User: What surface does this minibinder cover on TsaE, a tRNA threonylcarbamoyladenosine biosynthesis protein from Ectothiorhodospiraceae?

Target: MQDPHELGPCNTTMAEYASCGETVKFQLPDCAATAALGAAIGRAFSAGMVYLYGDLGAGKTSMVRALLRSRGVEGAVRSPTYTLVETYETDTGRVFHLDLYRLAEPEELHFIGLDELEAADLLTLVEWPERGSGVLPAADLVVRLEHCNFPGEGGSAIDATDPADSPRHVELEPRSDSSAESLRRALSLLDIPSCSSK

Starting binder: MRRRRGRRGRERRERQERIFRRASELAEEFYAYEVLQNEDISKSEIEQIYRQVKHMKEYLEEHLRDFPRFEELMKPLEEILKKLEERLKR

Co-folded model of the target and the binder:
């Protein structure tokens, strides 16, 4: 019986698709799976530009939080409040977290010193990257999160009870050979089954 | 040639006006009013805010110097930077 989350040909793992540079698509069944993906990306990607697409509540900030925790950051992690960027010094390098939701014009990104975003040993996580189009550096990894459309019971969202635990569709698109290899490593750390052997 | 440059000049001025308006809102409402009034903001966060305001001022000086109301931003931003520096020296 095949796992309905398997992408592409039977017997091809998600890590093998990432090594080929193709977009990887699967379902995250709950918020713990979203966090596990964030942690895996944090361990596998030492540097680069990561775009995080998704509507409000899709899990972008939760993924960032899990990534930072995997690198040893403790305490509250929230989207930047007083700046466009929050900076973290971690045991394995610097991480910048940008939230561009309130960005009025892409040129406002110059207020944060864009030359700092291009540092070779920097991992940058960008929520709402479409707001910075034309000014942001190109992505090395694109992550798209989308709520799954579940058939509801009785039509009541209250009976679904915890939207934070609802499933997400995720797409992971590496934009270079090096990011494809890093993505393969991240997916191997998750040990996500692509096919049931049973 | 000059006609083509004139159209791009209008588009540049319109972008400058949007940036000026946004910078003014940040200086008056966010930095001067919310940030500087909040004594609970950590020194590390003040350092990040200082760097962002400094980058913003440098960008405006480089790209909006010829914008008609440019000078209205510079004094408030310098006062904000001075107060942030005072908080960093504690």
């Amino acid at each position: 019986m095949q796992d309905p989350h398997e992408l592409g040909p039977c017997n091809t793992t998600m890590a093998e698709y990432a090594s080929c540079g193709e977009t990887v698509k699967f379902q995250l069944p709950d918020c713990a799976a979203t966090a596990a993906l964030g942690a895996a990306i944090g361990r596998a990607f030492s540097a680069g530009m990561v775009y995080l697409y998704g509507d409000l509540g899709a899990g972008k900030t939760s993924m960032v939080r899990a990534l930072l925790r995997s690198r040893g950051v403790e305490g509250a992690v929230r989207s930047p409040t007083y700046t466009l960027v929050e900076t973290y010094e971690t045991d394995t390098g610097r991480v910048f977290h940008l939230d561009l939701y309130r960005l009025a014009e892409p040129e406002e990104l110059h207020f944060i010193g864009l030359d700092e975003l291009e540092a070779a040993d920097l991992l940058t996580l960008v929520e709402w990257p479409e707001r910075g189009s034309g000014v942001l550096p190109a992505a090395d990894l694109v992550v798209r999160l989308e709520h799954c459309n579940f058939p509801g019971e009785g039509g009541s969202a209250i009976d679904a009870t915890d939207p934070a635990d609802s499933p997400r569709h995720v797409e992971l698109e590496p934009r270079s050979d090096s990011s494809a290899e890093s993505l393969r490593r991240a997916l191997s750390l998750l040990d996500i089954p692509s096919c049931s052997s049973k | 040639m000059r006609r083509r440059r004139g159209r791009r000049g209008r588009e540049r001025r319109e972008r400058q006006e949007r940036i000026f308006r946004r910078a003014s809102e940040l200086a008056e409402e966010f930095y001067a009013y919310e940030v500087l009034q909040n004594e609970d903001i950590s020194k590390s966060e003040i350092e990040q805010i200082y760097r962002q305001v400094k980058h913003m001022k440098e960008y405006l000086e480089e790209h909006l110097r010829d914008f008609p109301r440019f000078e209205e931003l510079m004094k408030p931003l310098e006062e904000i930077l001075k107060k942030l520096e005072e908080r960093l020296k504690r």

Model: Two binder helices cover the target's loop from Tyr82 to Leu84 and a largely helical stretch from Glu107 to Glu116, where glutamates flank the hydrophobic Phe111 and Ile112. All structures and binding effects here come from computation, not measurement.

User: The first step puts tyrosine in place of Leu26 and lysine in place of Glu45 in the binder. What happens?

Model: The pair is predicted to improve binding and becomes the running best. Leu26 touches only the target's Phe111; tyrosine keeps that contact, reaches Leu84 and hydrogen-bonds to Glu108. Glu45 merely grazes the target's Tyr82, whereas lysine forms a salt bridge with its Glu86 and a hydrogen bond to Thr83. Both suit an acidic surface, but their contributions cannot be separated.

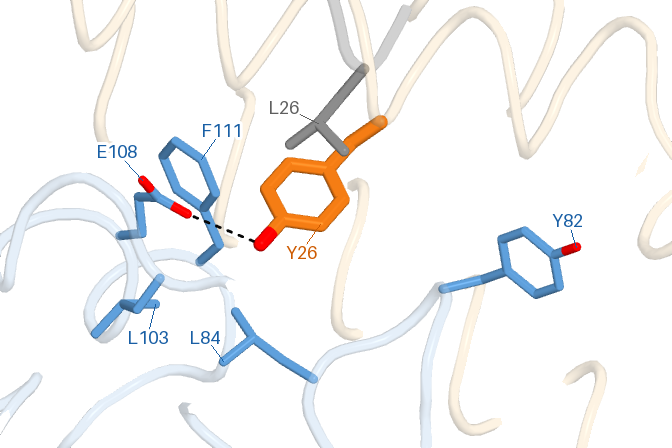
Tyrosine in place of Leu26 near the target's Leu84, Glu108 and Phe111, with the old side chain gray, the new orange and target residues blue. Here and below, any dashes link polar atoms that lie close in one sampled model; a bond that most other predictions lack is treated as absent in the text.

User: What about phenylalanine in place of Gln52, in the second helix?

Model: Computed binding goes up, and the mutation is kept. Glutamine lies against the target's Thr83 and Phe111, and the ring adds Leu84. An aromatic group probably fills this hydrophobic spot better than an amide, although the binder's Lys45 loses its hydrogen bond.

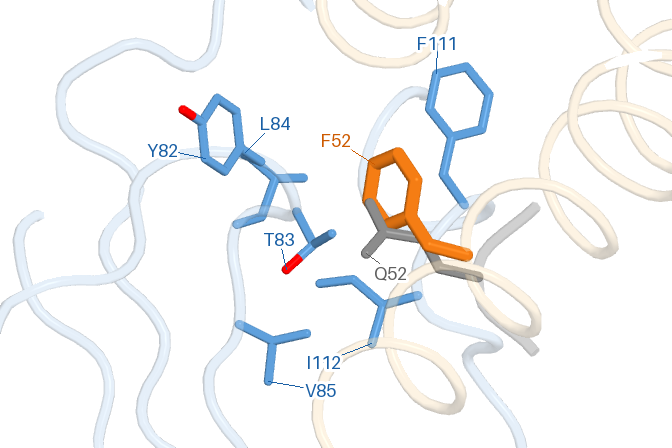
Phenylalanine in place of Gln52, with the target's Thr83, Leu84 and Phe111.

User: And arginine in place of Tyr26, glycine in place of Glu29 and leucine in place of His55?

Model: That brings a large predicted loss, so the running best stands. Arginine pairs with the target's Glu108 and bonds to the Tyr82 backbone but leaves Phe111, while glycine nearly loses touch with Tyr82. His55 contacts the target's Phe111, Ile112 and Gly113 and hydrogen-bonds to the Ile112 backbone; leucine retains only Phe111. Losing the tyrosine ring or that bond may be costly.

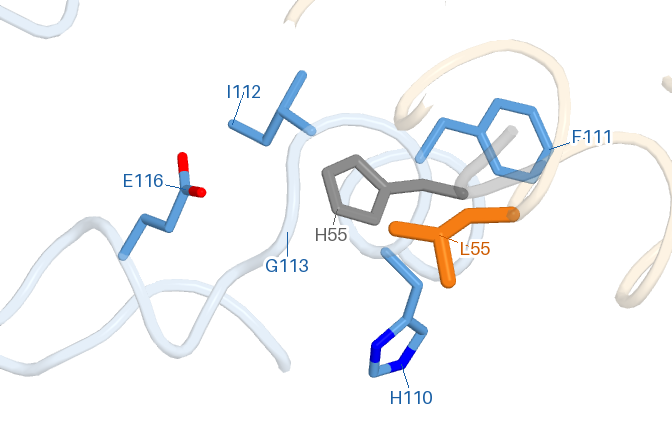
Leucine in place of His55, with the target's Phe111, Ile112 and Gly113.

User: How about histidine in place of Tyr26, aspartate in place of Val35 and glutamate in place of His55?

Model: This variant is inferior by the score and is dropped. Histidine preserves the tyrosine's contacts, and neither residue at binder position 35 steadily touches the target. Glutamate loses the bond to the target's Ile112 backbone and brings negative charge near Glu116, a plausible but unisolated cause.

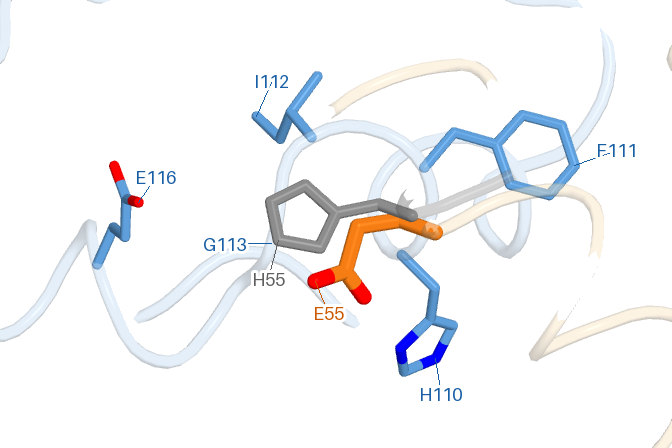
Glutamate in place of His55, with the target's Phe111, Ile112 and Glu116.

User: What follows from valine in place of Ile19 and serine in place of Leu64?

Model: Computed binding goes down sharply. Valine keeps isoleucine's contacts with the target's Glu105 and Glu107 and adds Glu108 and Phe111, but the binder's Tyr26 slips off Phe111. Position 64, in a binder loop, makes no lasting target contact either way, so serine might act by loosening the fold.

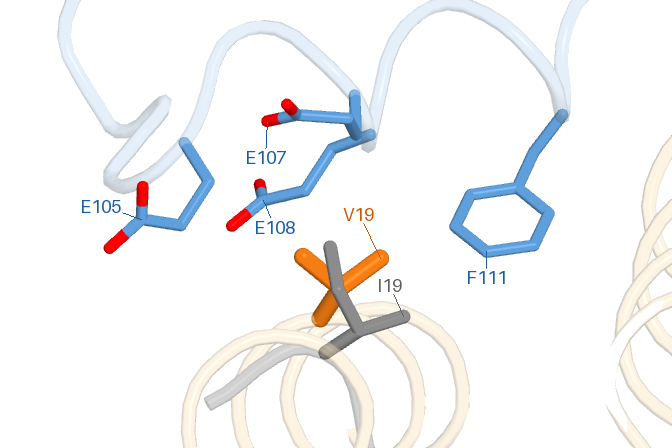
Valine in place of Ile19, with the target's Glu105, Glu107, Glu108 and Phe111.

User: And leucine in place of Met56?

Model: It is predicted to impair binding greatly. Both side chains rest against the target's Phe111, so the contacts do not explain the loss. Flexible, unbranched methionine may fit the ring more closely.

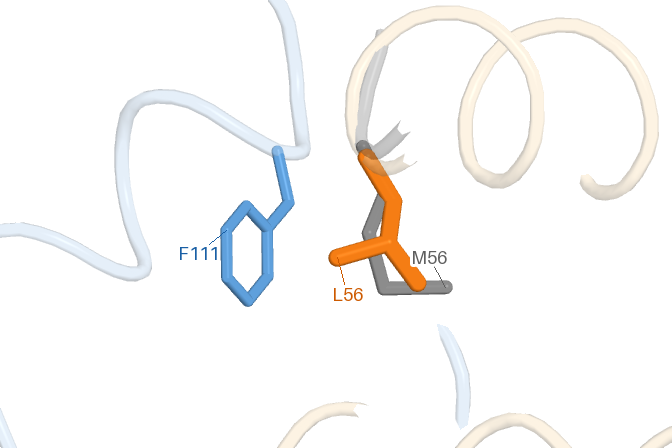
Leucine in place of Met56, beside the target's Phe111.

User: Next come glycine in place of Glu29, alanine in place of Ile49 and asparagine in place of His55. How do they fare?

Model: They give a predicted gain, and all three join the running best. Glycine gives up contact with the target's Tyr82, and alanine a faint one with Thr83. Asparagine hydrogen-bonds to the target's backbone at both Phe111 and Ile112, where histidine bonds only to Ile112, and the binder's Arg51 gains a salt bridge with the target's Glu116. A neutral amide suits exposed backbone, though the credit belongs to the set.

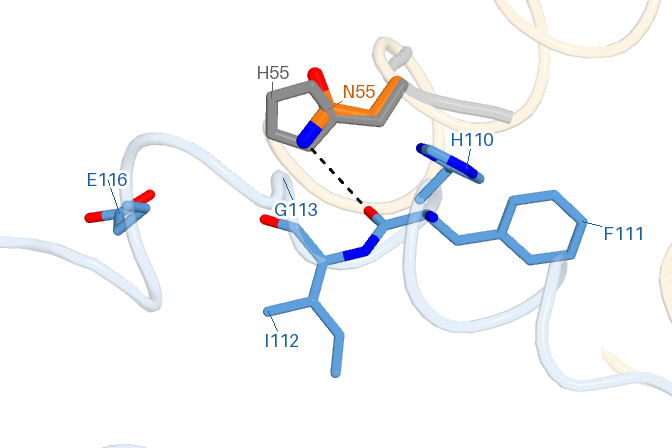
Asparagine in place of His55, with the target's Phe111, Ile112 and Glu116.

User: What about histidine in place of Arg15 and aspartate in place of Tyr59?

Model: The predicted loss is large, and the binder has no reliable modelled position. In the running best, Arg15 touches the target's Glu105, and Tyr59 covers its Glu107, His110 and Phe111. The pair removes a positive charge and a broad ring while adding an acid, probably a poor trade among glutamates.

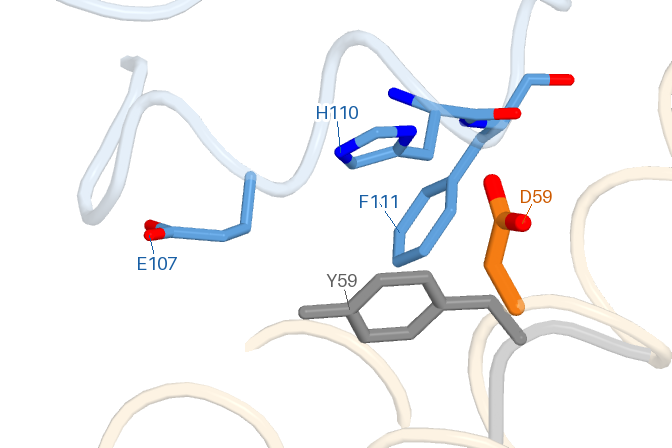
Aspartate in place of Tyr59, laid onto the earlier design's pose, with the target's Glu107, His110 and Phe111.

User: And glutamate in place of Arg12 with alanine in place of Pro76?

Model: Computed binding goes down. Neither binder position holds a target contact before or after, so the cause is unclear. The charge reversal might be unfavorable even at a distance.

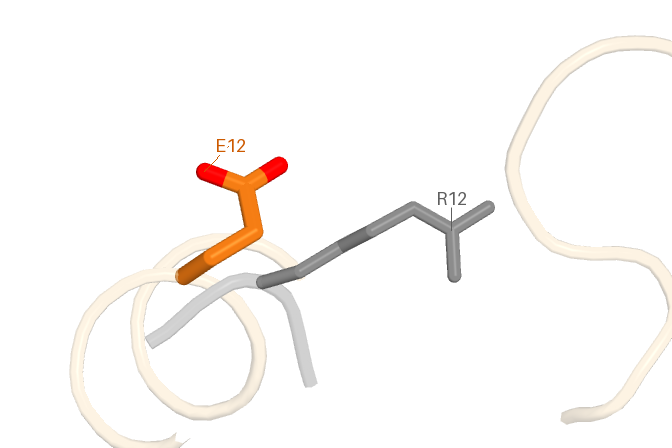
Glutamate in place of Arg12, with no target residue close enough to draw.

User: What does asparagine in place of Arg15 do?

Model: It is inferior by the score. Arginine lies along the target's Glu105, while asparagine only brushes Glu105 and Glu107. Length and positive charge both seem useful here.

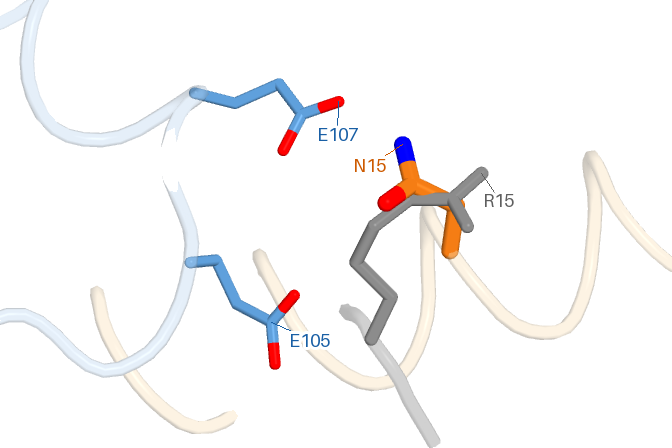
Asparagine in place of Arg15, with the target's Glu105 and Glu107.

User: And serine in place of Tyr59?

Model: Computed binding falls steeply. Serine still touches the target's Phe111 but loses Glu107 and His110. Since serine is uncharged, the missing ring is the likely problem, which also fits the aspartate variant.

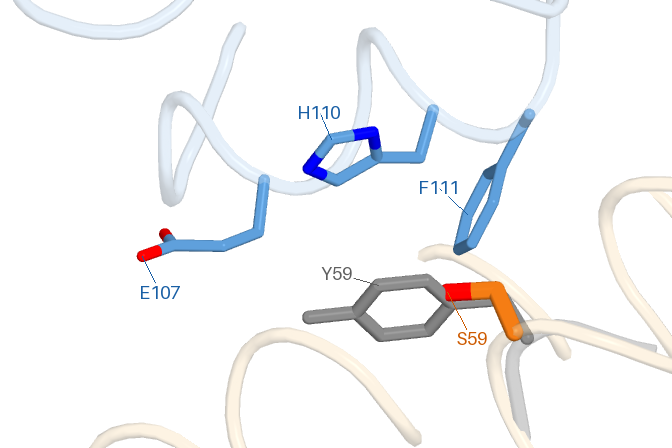
Serine in place of Tyr59, with the target's Glu107, His110 and Phe111.

User: How does histidine in place of Arg18 compare?

Model: It is far inferior by the score. Arginine forms a salt bridge with the target's Glu105; histidine, shorter and mostly neutral, just skims Ala104, Glu105 and Glu108. The binder's Arg51 also loses its bridge, and Asn55 one backbone bond, suggesting that Arg18 steadies the wider interface.

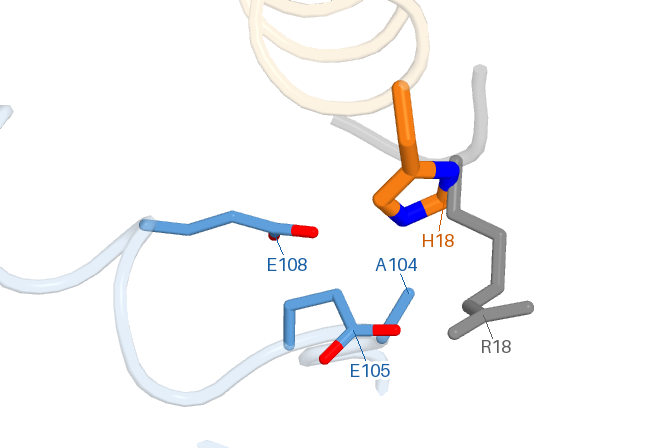
Histidine in place of Arg18, with the target's Ala104, Glu105 and Glu108.

User: What about methionine in place of Arg18 and aspartate in place of Asn55?

Model: They are predicted to impair binding severely, leaving no dependable pose to inspect. Methionine cannot form arginine's salt bridge with the target's Glu105, and aspartate lacks the amide hydrogens that asparagine can donate to the target's backbone. Either could account for the result.

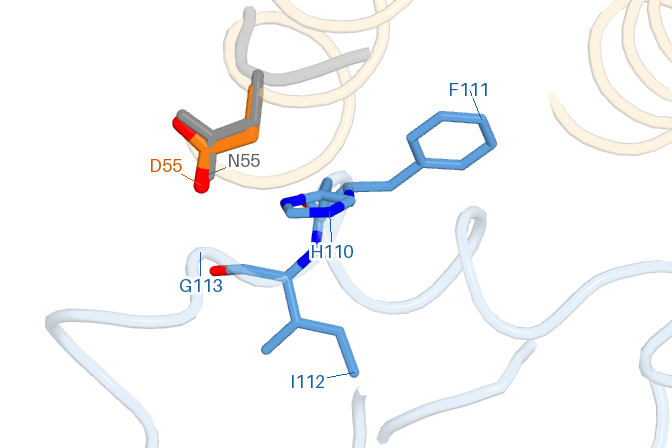
Aspartate in place of Asn55, laid onto the earlier design's pose, with the target's Phe111 and Ile112.

User: And leucine in place of Arg22?

Model: That is a large predicted loss. Arginine touches the target's Ala104, forms a salt bridge with Glu108 and hydrogen-bonds to the backbone of Arg102, despite that residue's like charge. Leucine only leans on the target's Glu105 and Glu108, so the lost polar bonds probably explain it.

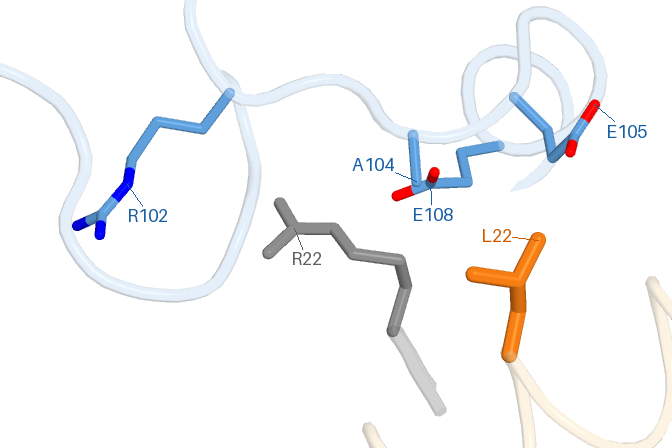
Leucine in place of Arg22, with the target's Arg102, Ala104, Glu105 and Glu108.

User: What of leucine in place of Ala27 and glutamine in place of Glu28?

Model: Computed binding is essentially unchanged, and the running best stays. Neither binder position engages the target steadily, before or after.

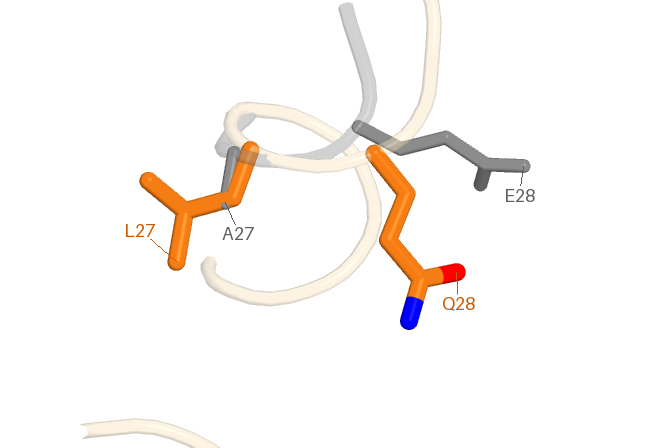
Leucine in place of Ala27 and glutamine in place of Glu28, with no target residue close enough to draw.

User: Which design is best overall?

Model: The one carrying Tyr26, Gly29, Lys45, Ala49, Phe52 and Asn55. It is far superior to the start by the score, with a confidently predicted interface.

Its sequence: MRRRRGRRGRERRERQERIFRRASEYAEGFYAYEVLQNEDISKSKIEQAYRFVKNMKEYLEEHLRDFPRFEELMKPLEEILKKLEERLKR

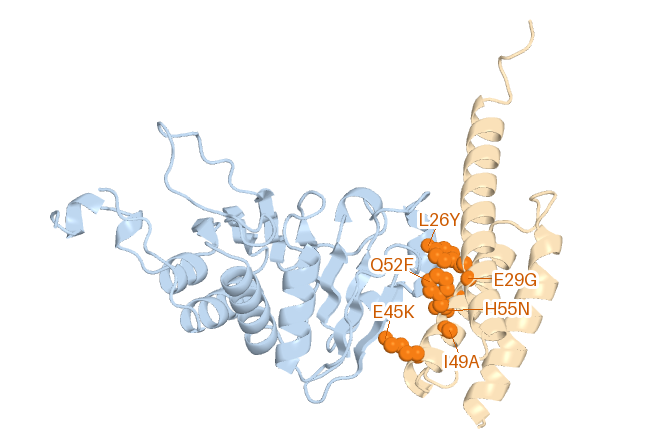
The whole final complex, target pale blue and binder pale orange, with side chains that differ from the start as orange spheres.

User: What does this target want from a binder?

Model: The predictions favor surrounding the target's Phe111 with aromatic rings at binder positions 26, 52 and 59 and methionine at 56. Around that core, they favor long, positive side chains: the binder's Arg15 and Arg18 at the target's Glu105, and Arg22 at its Glu108. The binder's Lys45 and Arg51 also pair with the target's Glu86 and Glu116, though neither is tested alone. Binder position 55 appears to suit a neutral hydrogen-bond donor facing the target's backbone.

The predictions argue against removing the arginines at binder positions 15, 18 and 22, shrinking Tyr59 or putting leucine at 56. Every variant that adds an acidic residue also scores lower, although always alongside other mutations.